Editing a nanobody against a Bacteroidota PKD domain protein

A tyrosine stood out on this target, a PKD domain-containing protein from Bacteroidota. It lay in a strand beside a phenylalanine, offering an aromatic ring to pack against and a hydroxyl for hydrogen bonding. Every structure and binding outcome here was computed, and none was measured.

The target sequence: MQNLIKNTLAFVSIIALTTFSACSKSEETPQSVETYFTPIAAFAFTMEEKNGSMLVTFTNTSSYADTYKWEFGDGNSSASGSPTHVYPIPVTKPKLYTIVLTASHSENGLSNKSSRILTINPPE

The starting nanobody: EVQLVESGGGLVQAGGSLRLSCAASGRTFSIYIMGWFRQAPGKERTFVARINVGDGSTYYADSVKGRFTISRDNAKNTVYLQMNSLKPEDTAIYYCAAYLDVGLHVFQRYWGQGTQVTVSS

Co-folded model of the target and the binder:
């Protein structure tokens, strides 16, 4: 299954090599064609209050990508695969930040984005 | 289908320059990226540079930044690799690649047959 993306397919269609027992002999031809998909940008996060600030830990769950850019919604960014970031805890009203992850493949230039709104609440 | 033909390889002394060309023919309207890879003896093929056909943006491997320049002649479906300040570690077979958008979010990569570049010290 995992080698599906790395395999070069002689056929133009979207394919799992394993779903069809096509004759493999014709695929031994030297001019194999490699198939690529657009990156899927995806992430999860957890938050932990620490020393009056909010420590957010991001987990990158992207596919078909090798290069990343995080925009933390406060003017800061990171190229780390799975960064952490610290936000101030607001005094009276919730503060919203738009988090954007861009996932790219450096060699083929394909990219995609995912965004989430992160809400940091004041203390009760 | 796309056919890619590289040219311009050869023997050059360290510090010298070469210019590679790759001419594309066939289903060239589907090409969205052209680029170069290289393969040194006994090693895997590695990325060198690419250019986006639409907006002309470029991207380079760290090992060649500042020394190599990729460019494209849109009218001729031809991409070039200008290689300056060549080093012995640049010795490799250089392969042209084309990435085709074949619809439905599916992309395919095609290779040329390669051209030898040898940098003597």

Both chains were numbered sequentially, without an antibody scheme. Each design was compared with the parent sequence, meaning the best so far. The starting nanobody could not be placed reliably on the target, so its contacts were unknown.

We begin in the binder's CDR3 loop, where F107W and Q108M enlarged a ring and removed an amide. This design's predicted binding was looser than that of the parent sequence. Its placement stayed uncertain, leaving no contacts to explain why.

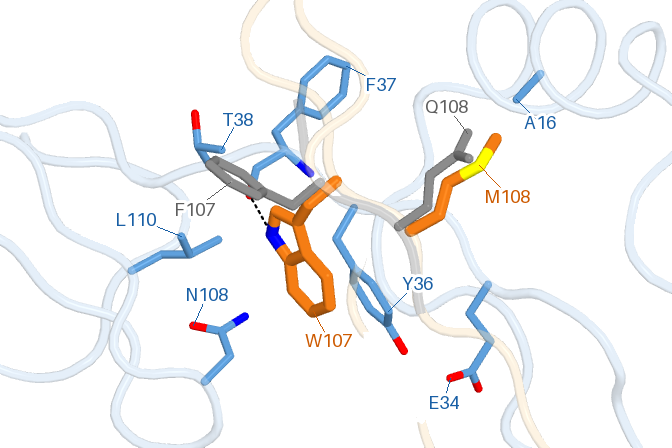
F107W and Q108M near target Glu34, Tyr36 and Leu110, with the old binder overlaid on the new pose, old side chains gray, new ones orange and target residues blue. Only one of the repeated predictions is pictured each time, with dashes for its possible hydrogen bonds; the discussion ignores those that don't recur across predictions.

At the same positions, F107I and Q108H brought in a branched hydrocarbon and an imidazole. With them, the nanobody was predicted to bind worse, and again no dependable pose emerged.

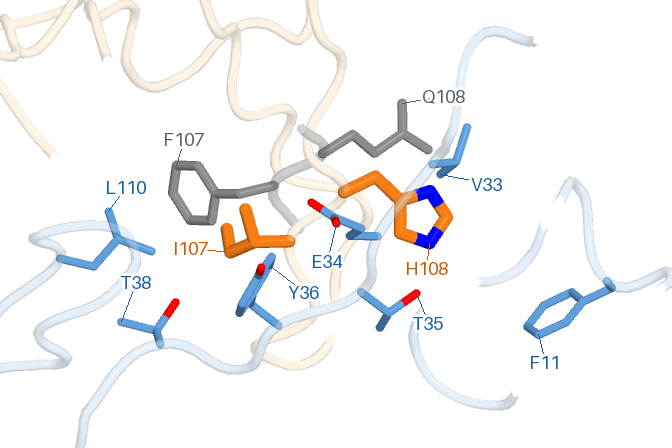
F107I and Q108H near target Val33, Tyr36 and Leu110.

I33P put proline into CDR1, while Y99F removed a hydroxyl from CDR3. Predicted affinity decreased. Proline restricts the backbone, but without a settled pose neither edit could be blamed.

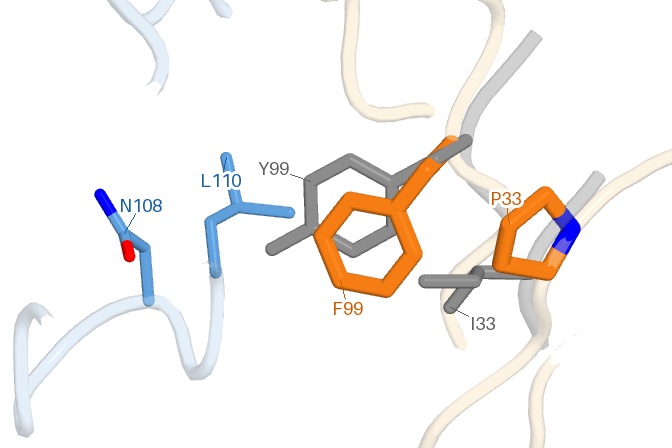
Y99F and I33P with target Asn108 and Leu110.

F107V and Y110M replaced two CDR3 rings with nonaromatic side chains. In the model, this design performed worse than the parent sequence, and its position remained unresolved.

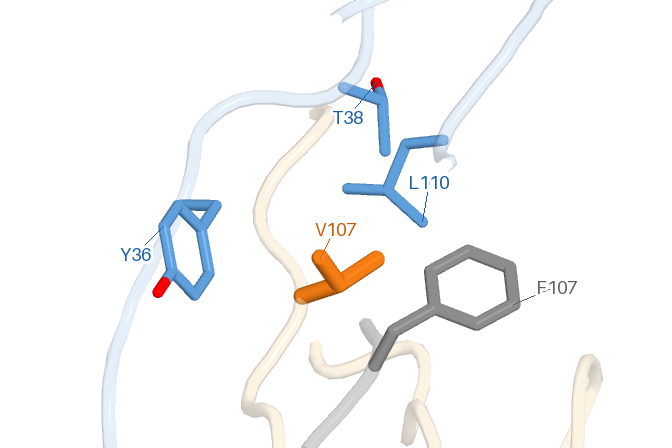
F107V with target Tyr36, Thr38 and Leu110.

Next came R50K, keeping a positive charge in CDR2, and H105Y, enlarging a CDR3 ring. The pair was predicted to underperform the parent sequence, with no trustworthy interface to inspect.

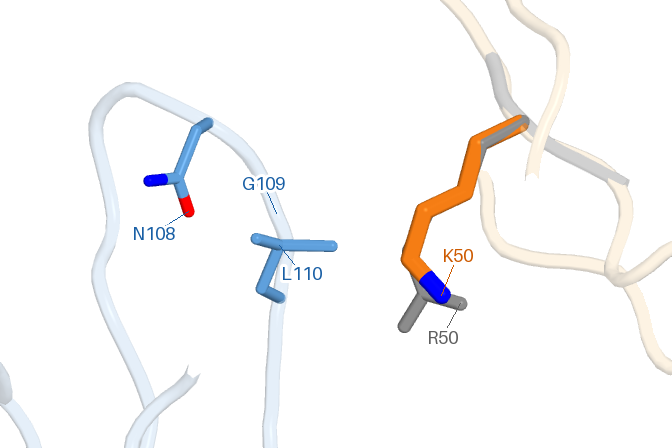
R50K with target Asn108, Gly109 and Leu110.

Y99D and Y110F turned one CDR3 tyrosine into an acid and stripped the other's hydroxyl. Binding was expected to be looser, and the model still could not seat the nanobody.

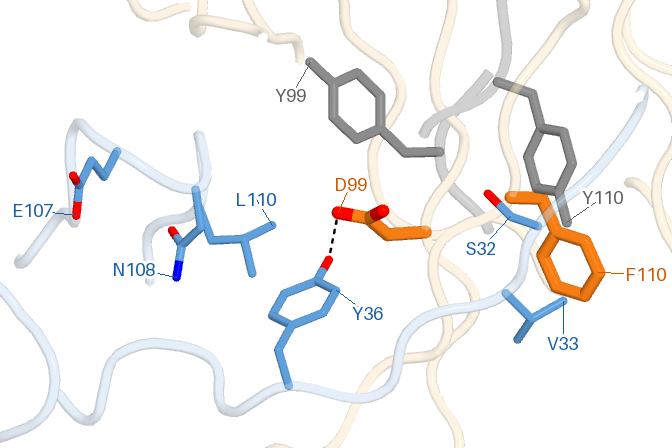
Y99D and Y110F near target Val33, Tyr36 and Asn108.

L104A and Y110D both took hydrophobic bulk out of CDR3. Given these edits, the binder was predicted to bind worse, though its uncertain pose offered no reason.

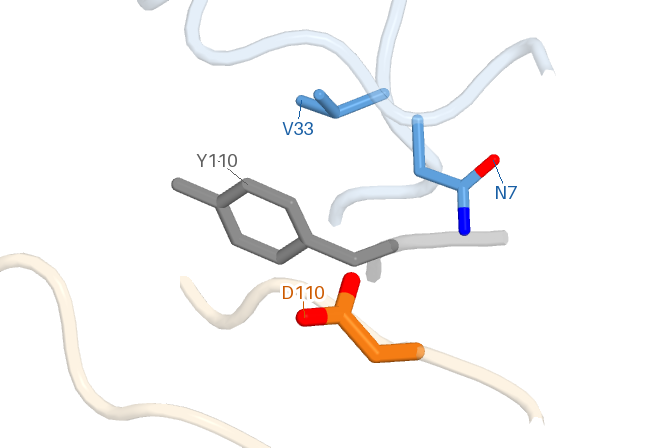
Y110D with target Asn7 and Val33.

R109K exchanged one basic CDR3 residue for another, and Y110G removed the neighboring side chain. Computed affinity fell, and the placement remained doubtful.

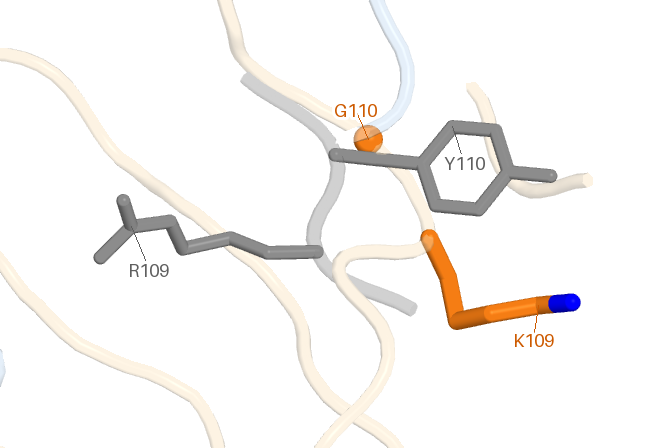
R109K and Y110G, with no target residue close enough to draw.

Y99L, replacing a CDR3 ring with leucine, was then paired with R109K. This design was predicted to perform better, and it became the parent sequence. Now there was a pose to read. Binder Leu99 packed against target Asn108 and Leu110, while binder Lys109 lay against target Tyr36 and formed a hydrogen bond with Glu34, backbone to backbone. Leucine may have fitted this partly hydrophobic patch better than tyrosine, but neither edit was tested alone.

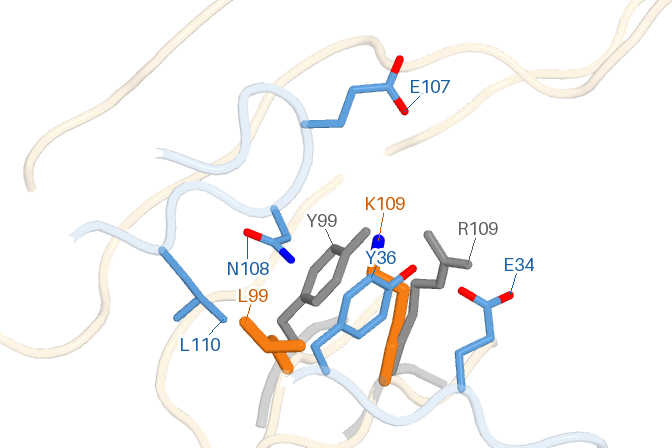
R109K and Y99L with target Glu34, Tyr36, Asn108 and Leu110.

N52I changed a CDR2 residue with no steady contact. It came with H105N in CDR3, where the histidine was hydrogen bonded through its backbone to target Thr38. The design was expected to underperform the parent sequence by a wide margin, and the pose became unreliable. Asparagine has the same backbone groups, so perhaps the histidine ring had helped position them.

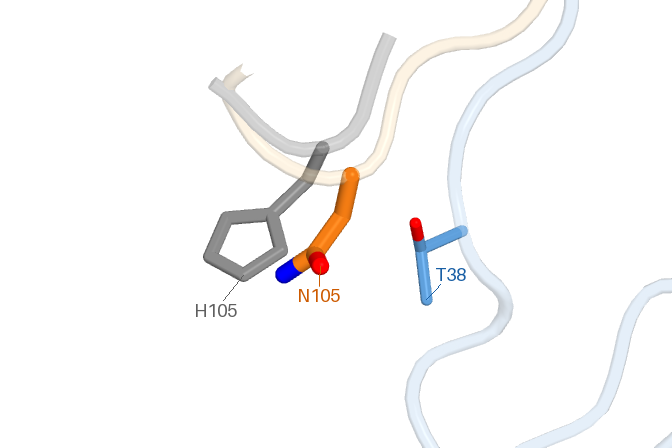
H105N overlaid on the earlier pose, beside target Thr38.

R50Y and V106Y introduced two tyrosines. Binder Arg50 had hydrogen bonded to the backbone of target Ser106 and packed against Asn108 and Gly109, while binder Val106 rested on target Phe37. Modelled binding was far looser, with no clear pose. A rigid ring may have lacked arginine's reach, or crowded the valine's place.

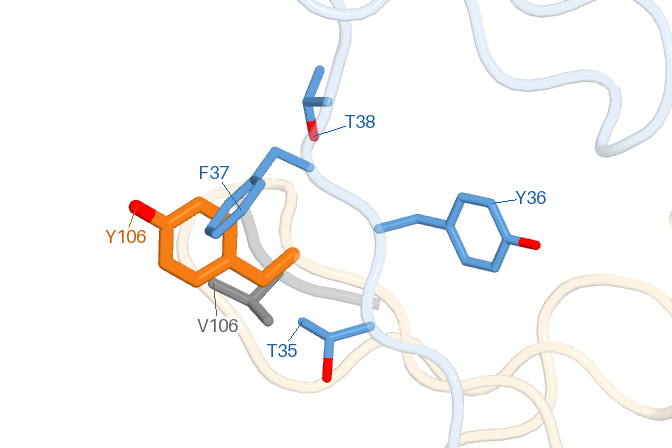
V106Y overlaid on the earlier pose, with target Tyr36, Phe37 and Thr38.

R50F removed that same arginine, alongside F107L. Binder Phe107 had paired its backbone with target Tyr36 and packed against Leu110. The nanobody was expected to bind far worse, and it could no longer be placed. Losing arginine's hydrogen bond, phenylalanine's broad face, or both could have been responsible.

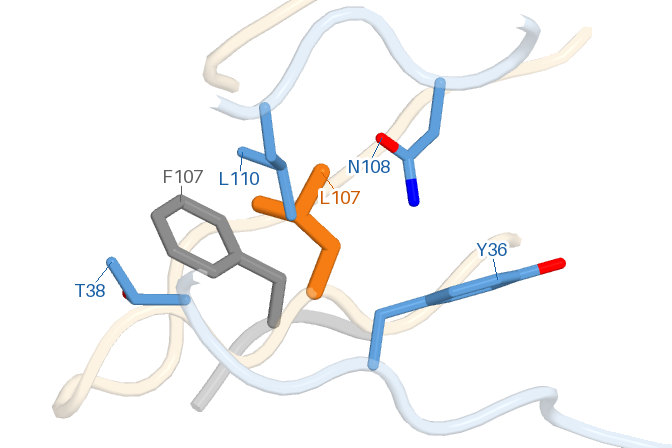
F107L overlaid on the earlier pose, with target Tyr36 and Leu110.

Y32N shortened a CDR1 tyrosine that leaned on target Leu110, and H105V replaced the histidine bonded to target Thr38. Predicted affinity decreased, and the pose was again uncertain. Both edits removed rings, so reduced packing was a plausible cause.

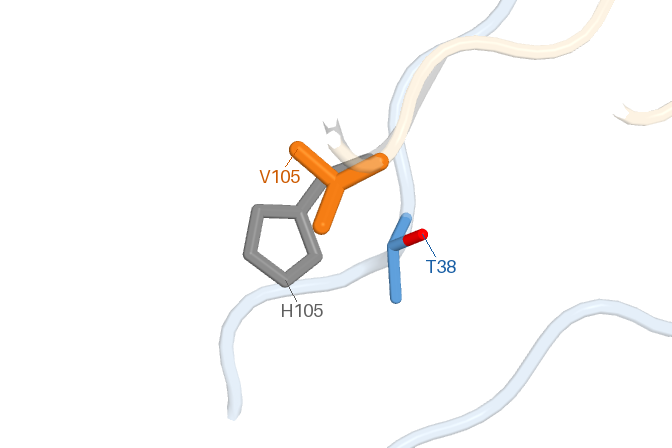
H105V beside target Thr38.

I33L reshaped the CDR1 side chain touching target Gly109, while F107L again removed the ring against target Leu110. In the model, this design performed far worse than the parent sequence and had no settled pose. Two large losses now shared F107L, which cast suspicion on it without isolating it.

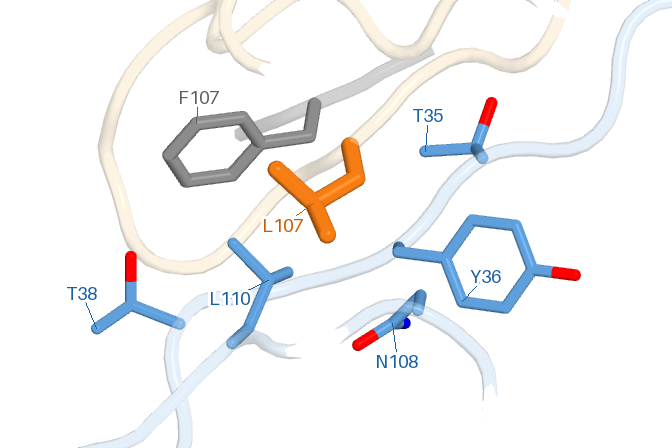
F107L overlaid on the earlier pose, near target Tyr36, Thr38 and Leu110.

I33G deleted the side chain touching target Gly109, and N52I made the noncontacting CDR2 asparagine hydrophobic. This design was predicted to outperform the parent sequence by a large margin, and took its place. Binder Gly33 made no steady contact, and Ile52 only grazed target Asn108 and Gly109.

The neighbors changed more. Binder Tyr32 gained a hydrogen bond to the backbone of target Gly109, binder Tyr59 settled against target Ser106, and binder Arg50 shifted its packing from Asn108 and Gly109 to Glu107. Removing bulk may have let this target turn nestle closer, though the two edits shared the credit. Evidently N52I could be tolerated, which pointed back toward H105N in their earlier pairing.

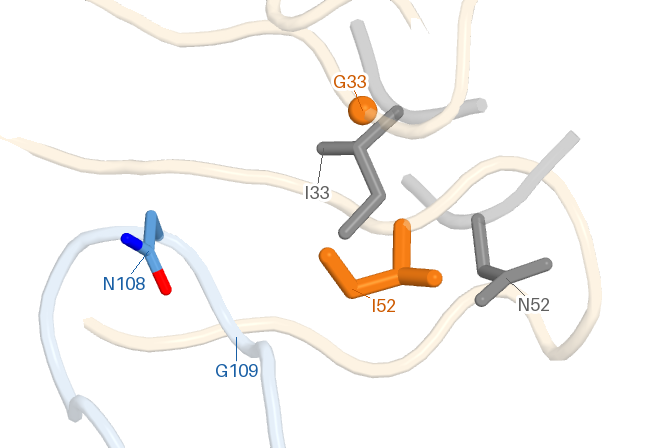
I33G and N52I with target Asn108 and Gly109.

S30R in CDR1 and D101R in CDR3 put arginines at two positions without steady target contacts. Predicted binding was tighter, and this became the parent sequence. Neither arginine made a steady contact either, although binder His105 gained another hydrogen bond to target Thr38. Added positive charge might have suited a site bearing Glu34 and Glu107, but the contacts did not establish that.

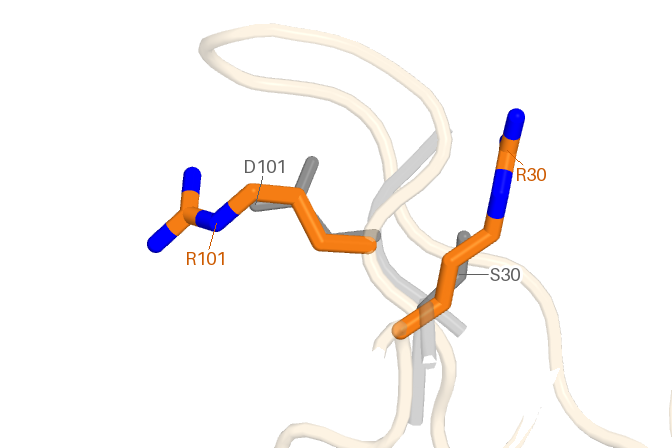
S30R and D101R, with no target residue close enough to draw.

L99F and F107V added one CDR3 ring and removed another. Binder Leu99 had packed against target Tyr36, Asn108 and Leu110, and binder Phe107 against Tyr36 and Leu110. With these edits, the nanobody was predicted to bind far worse. Phe99 lost touch with Tyr36, and Val107 kept its backbone bond and packing there but traded Leu110 for Thr38.

The pose shifted. Binder Tyr32 picked up target Thr38 and Ser111, and binder Phe47 reached target Asn108, but Tyr32 lost its bond to Gly109 and binder Arg50 released Ser106 and Glu107. The two CDR3 positions apparently needed their own particular shapes.

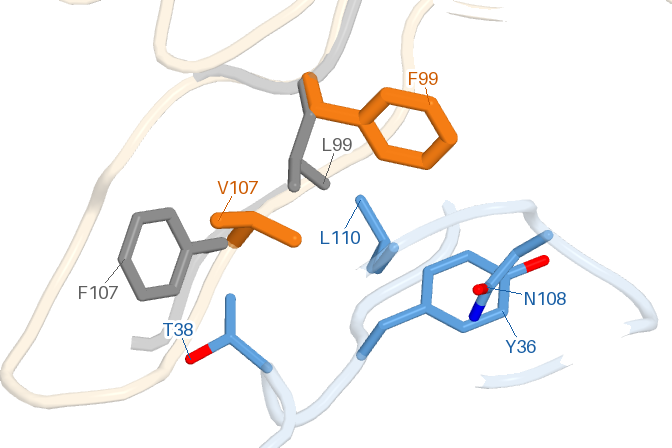
F107V and L99F with target Tyr36, Thr38 and Leu110, the old binder overlaid on the new pose.

The best design overall therefore carried Y99L, R109K, I33G, N52I, S30R and D101R. It was predicted to bind far better than the starting nanobody, with moderate confidence in the interface.

Its sequence: EVQLVESGGGLVQAGGSLRLSCAASGRTFRIYGMGWFRQAPGKERTFVARIIVGDGSTYYADSVKGRFTISRDNAKNTVYLQMNSLKPEDTAIYYCAALLRVGLHVFQKYWGQGTQVTVSS

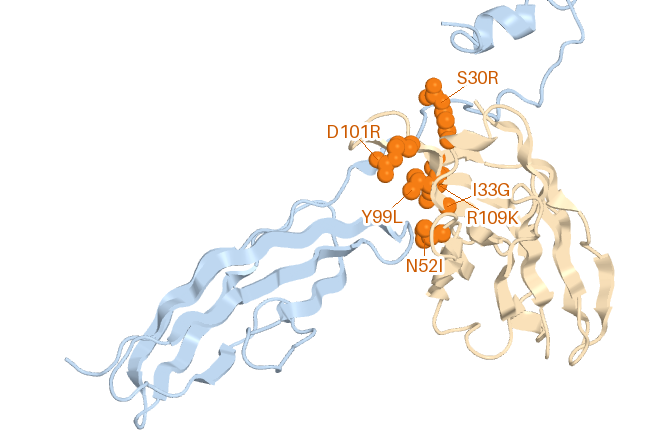
The whole final complex, with the target pale blue, the binder pale orange and side chains differing from the start as orange spheres.

So what did this target want? The predictions favored a CDR3 running alongside its strand, with binder His105, Phe107 and Lys109 bonding backbone to backbone with target Thr38, Tyr36 and Glu34, respectively. They favored leucine at binder position 99 and phenylalanine at 107, both packed against target Tyr36 and Leu110. A compact Val106 met target Phe37, binder Gln108 met Val33, and framework Trp111 hydrogen bonded to Glu34.

At the target's turn from Ser106 to Leu110, they favored the binder's long, hydrogen-bonding Arg50, its aromatic Tyr32, Phe47 and Tyr59, and Gly33 paired with Ile52. Arginines at binder positions 30 and 101 appeared to help indirectly. The choices to avoid, each seen only in paired edits, were rings at binder positions 50, 99 and 106, and replacements for Tyr32, His105, Phe107 or Tyr110.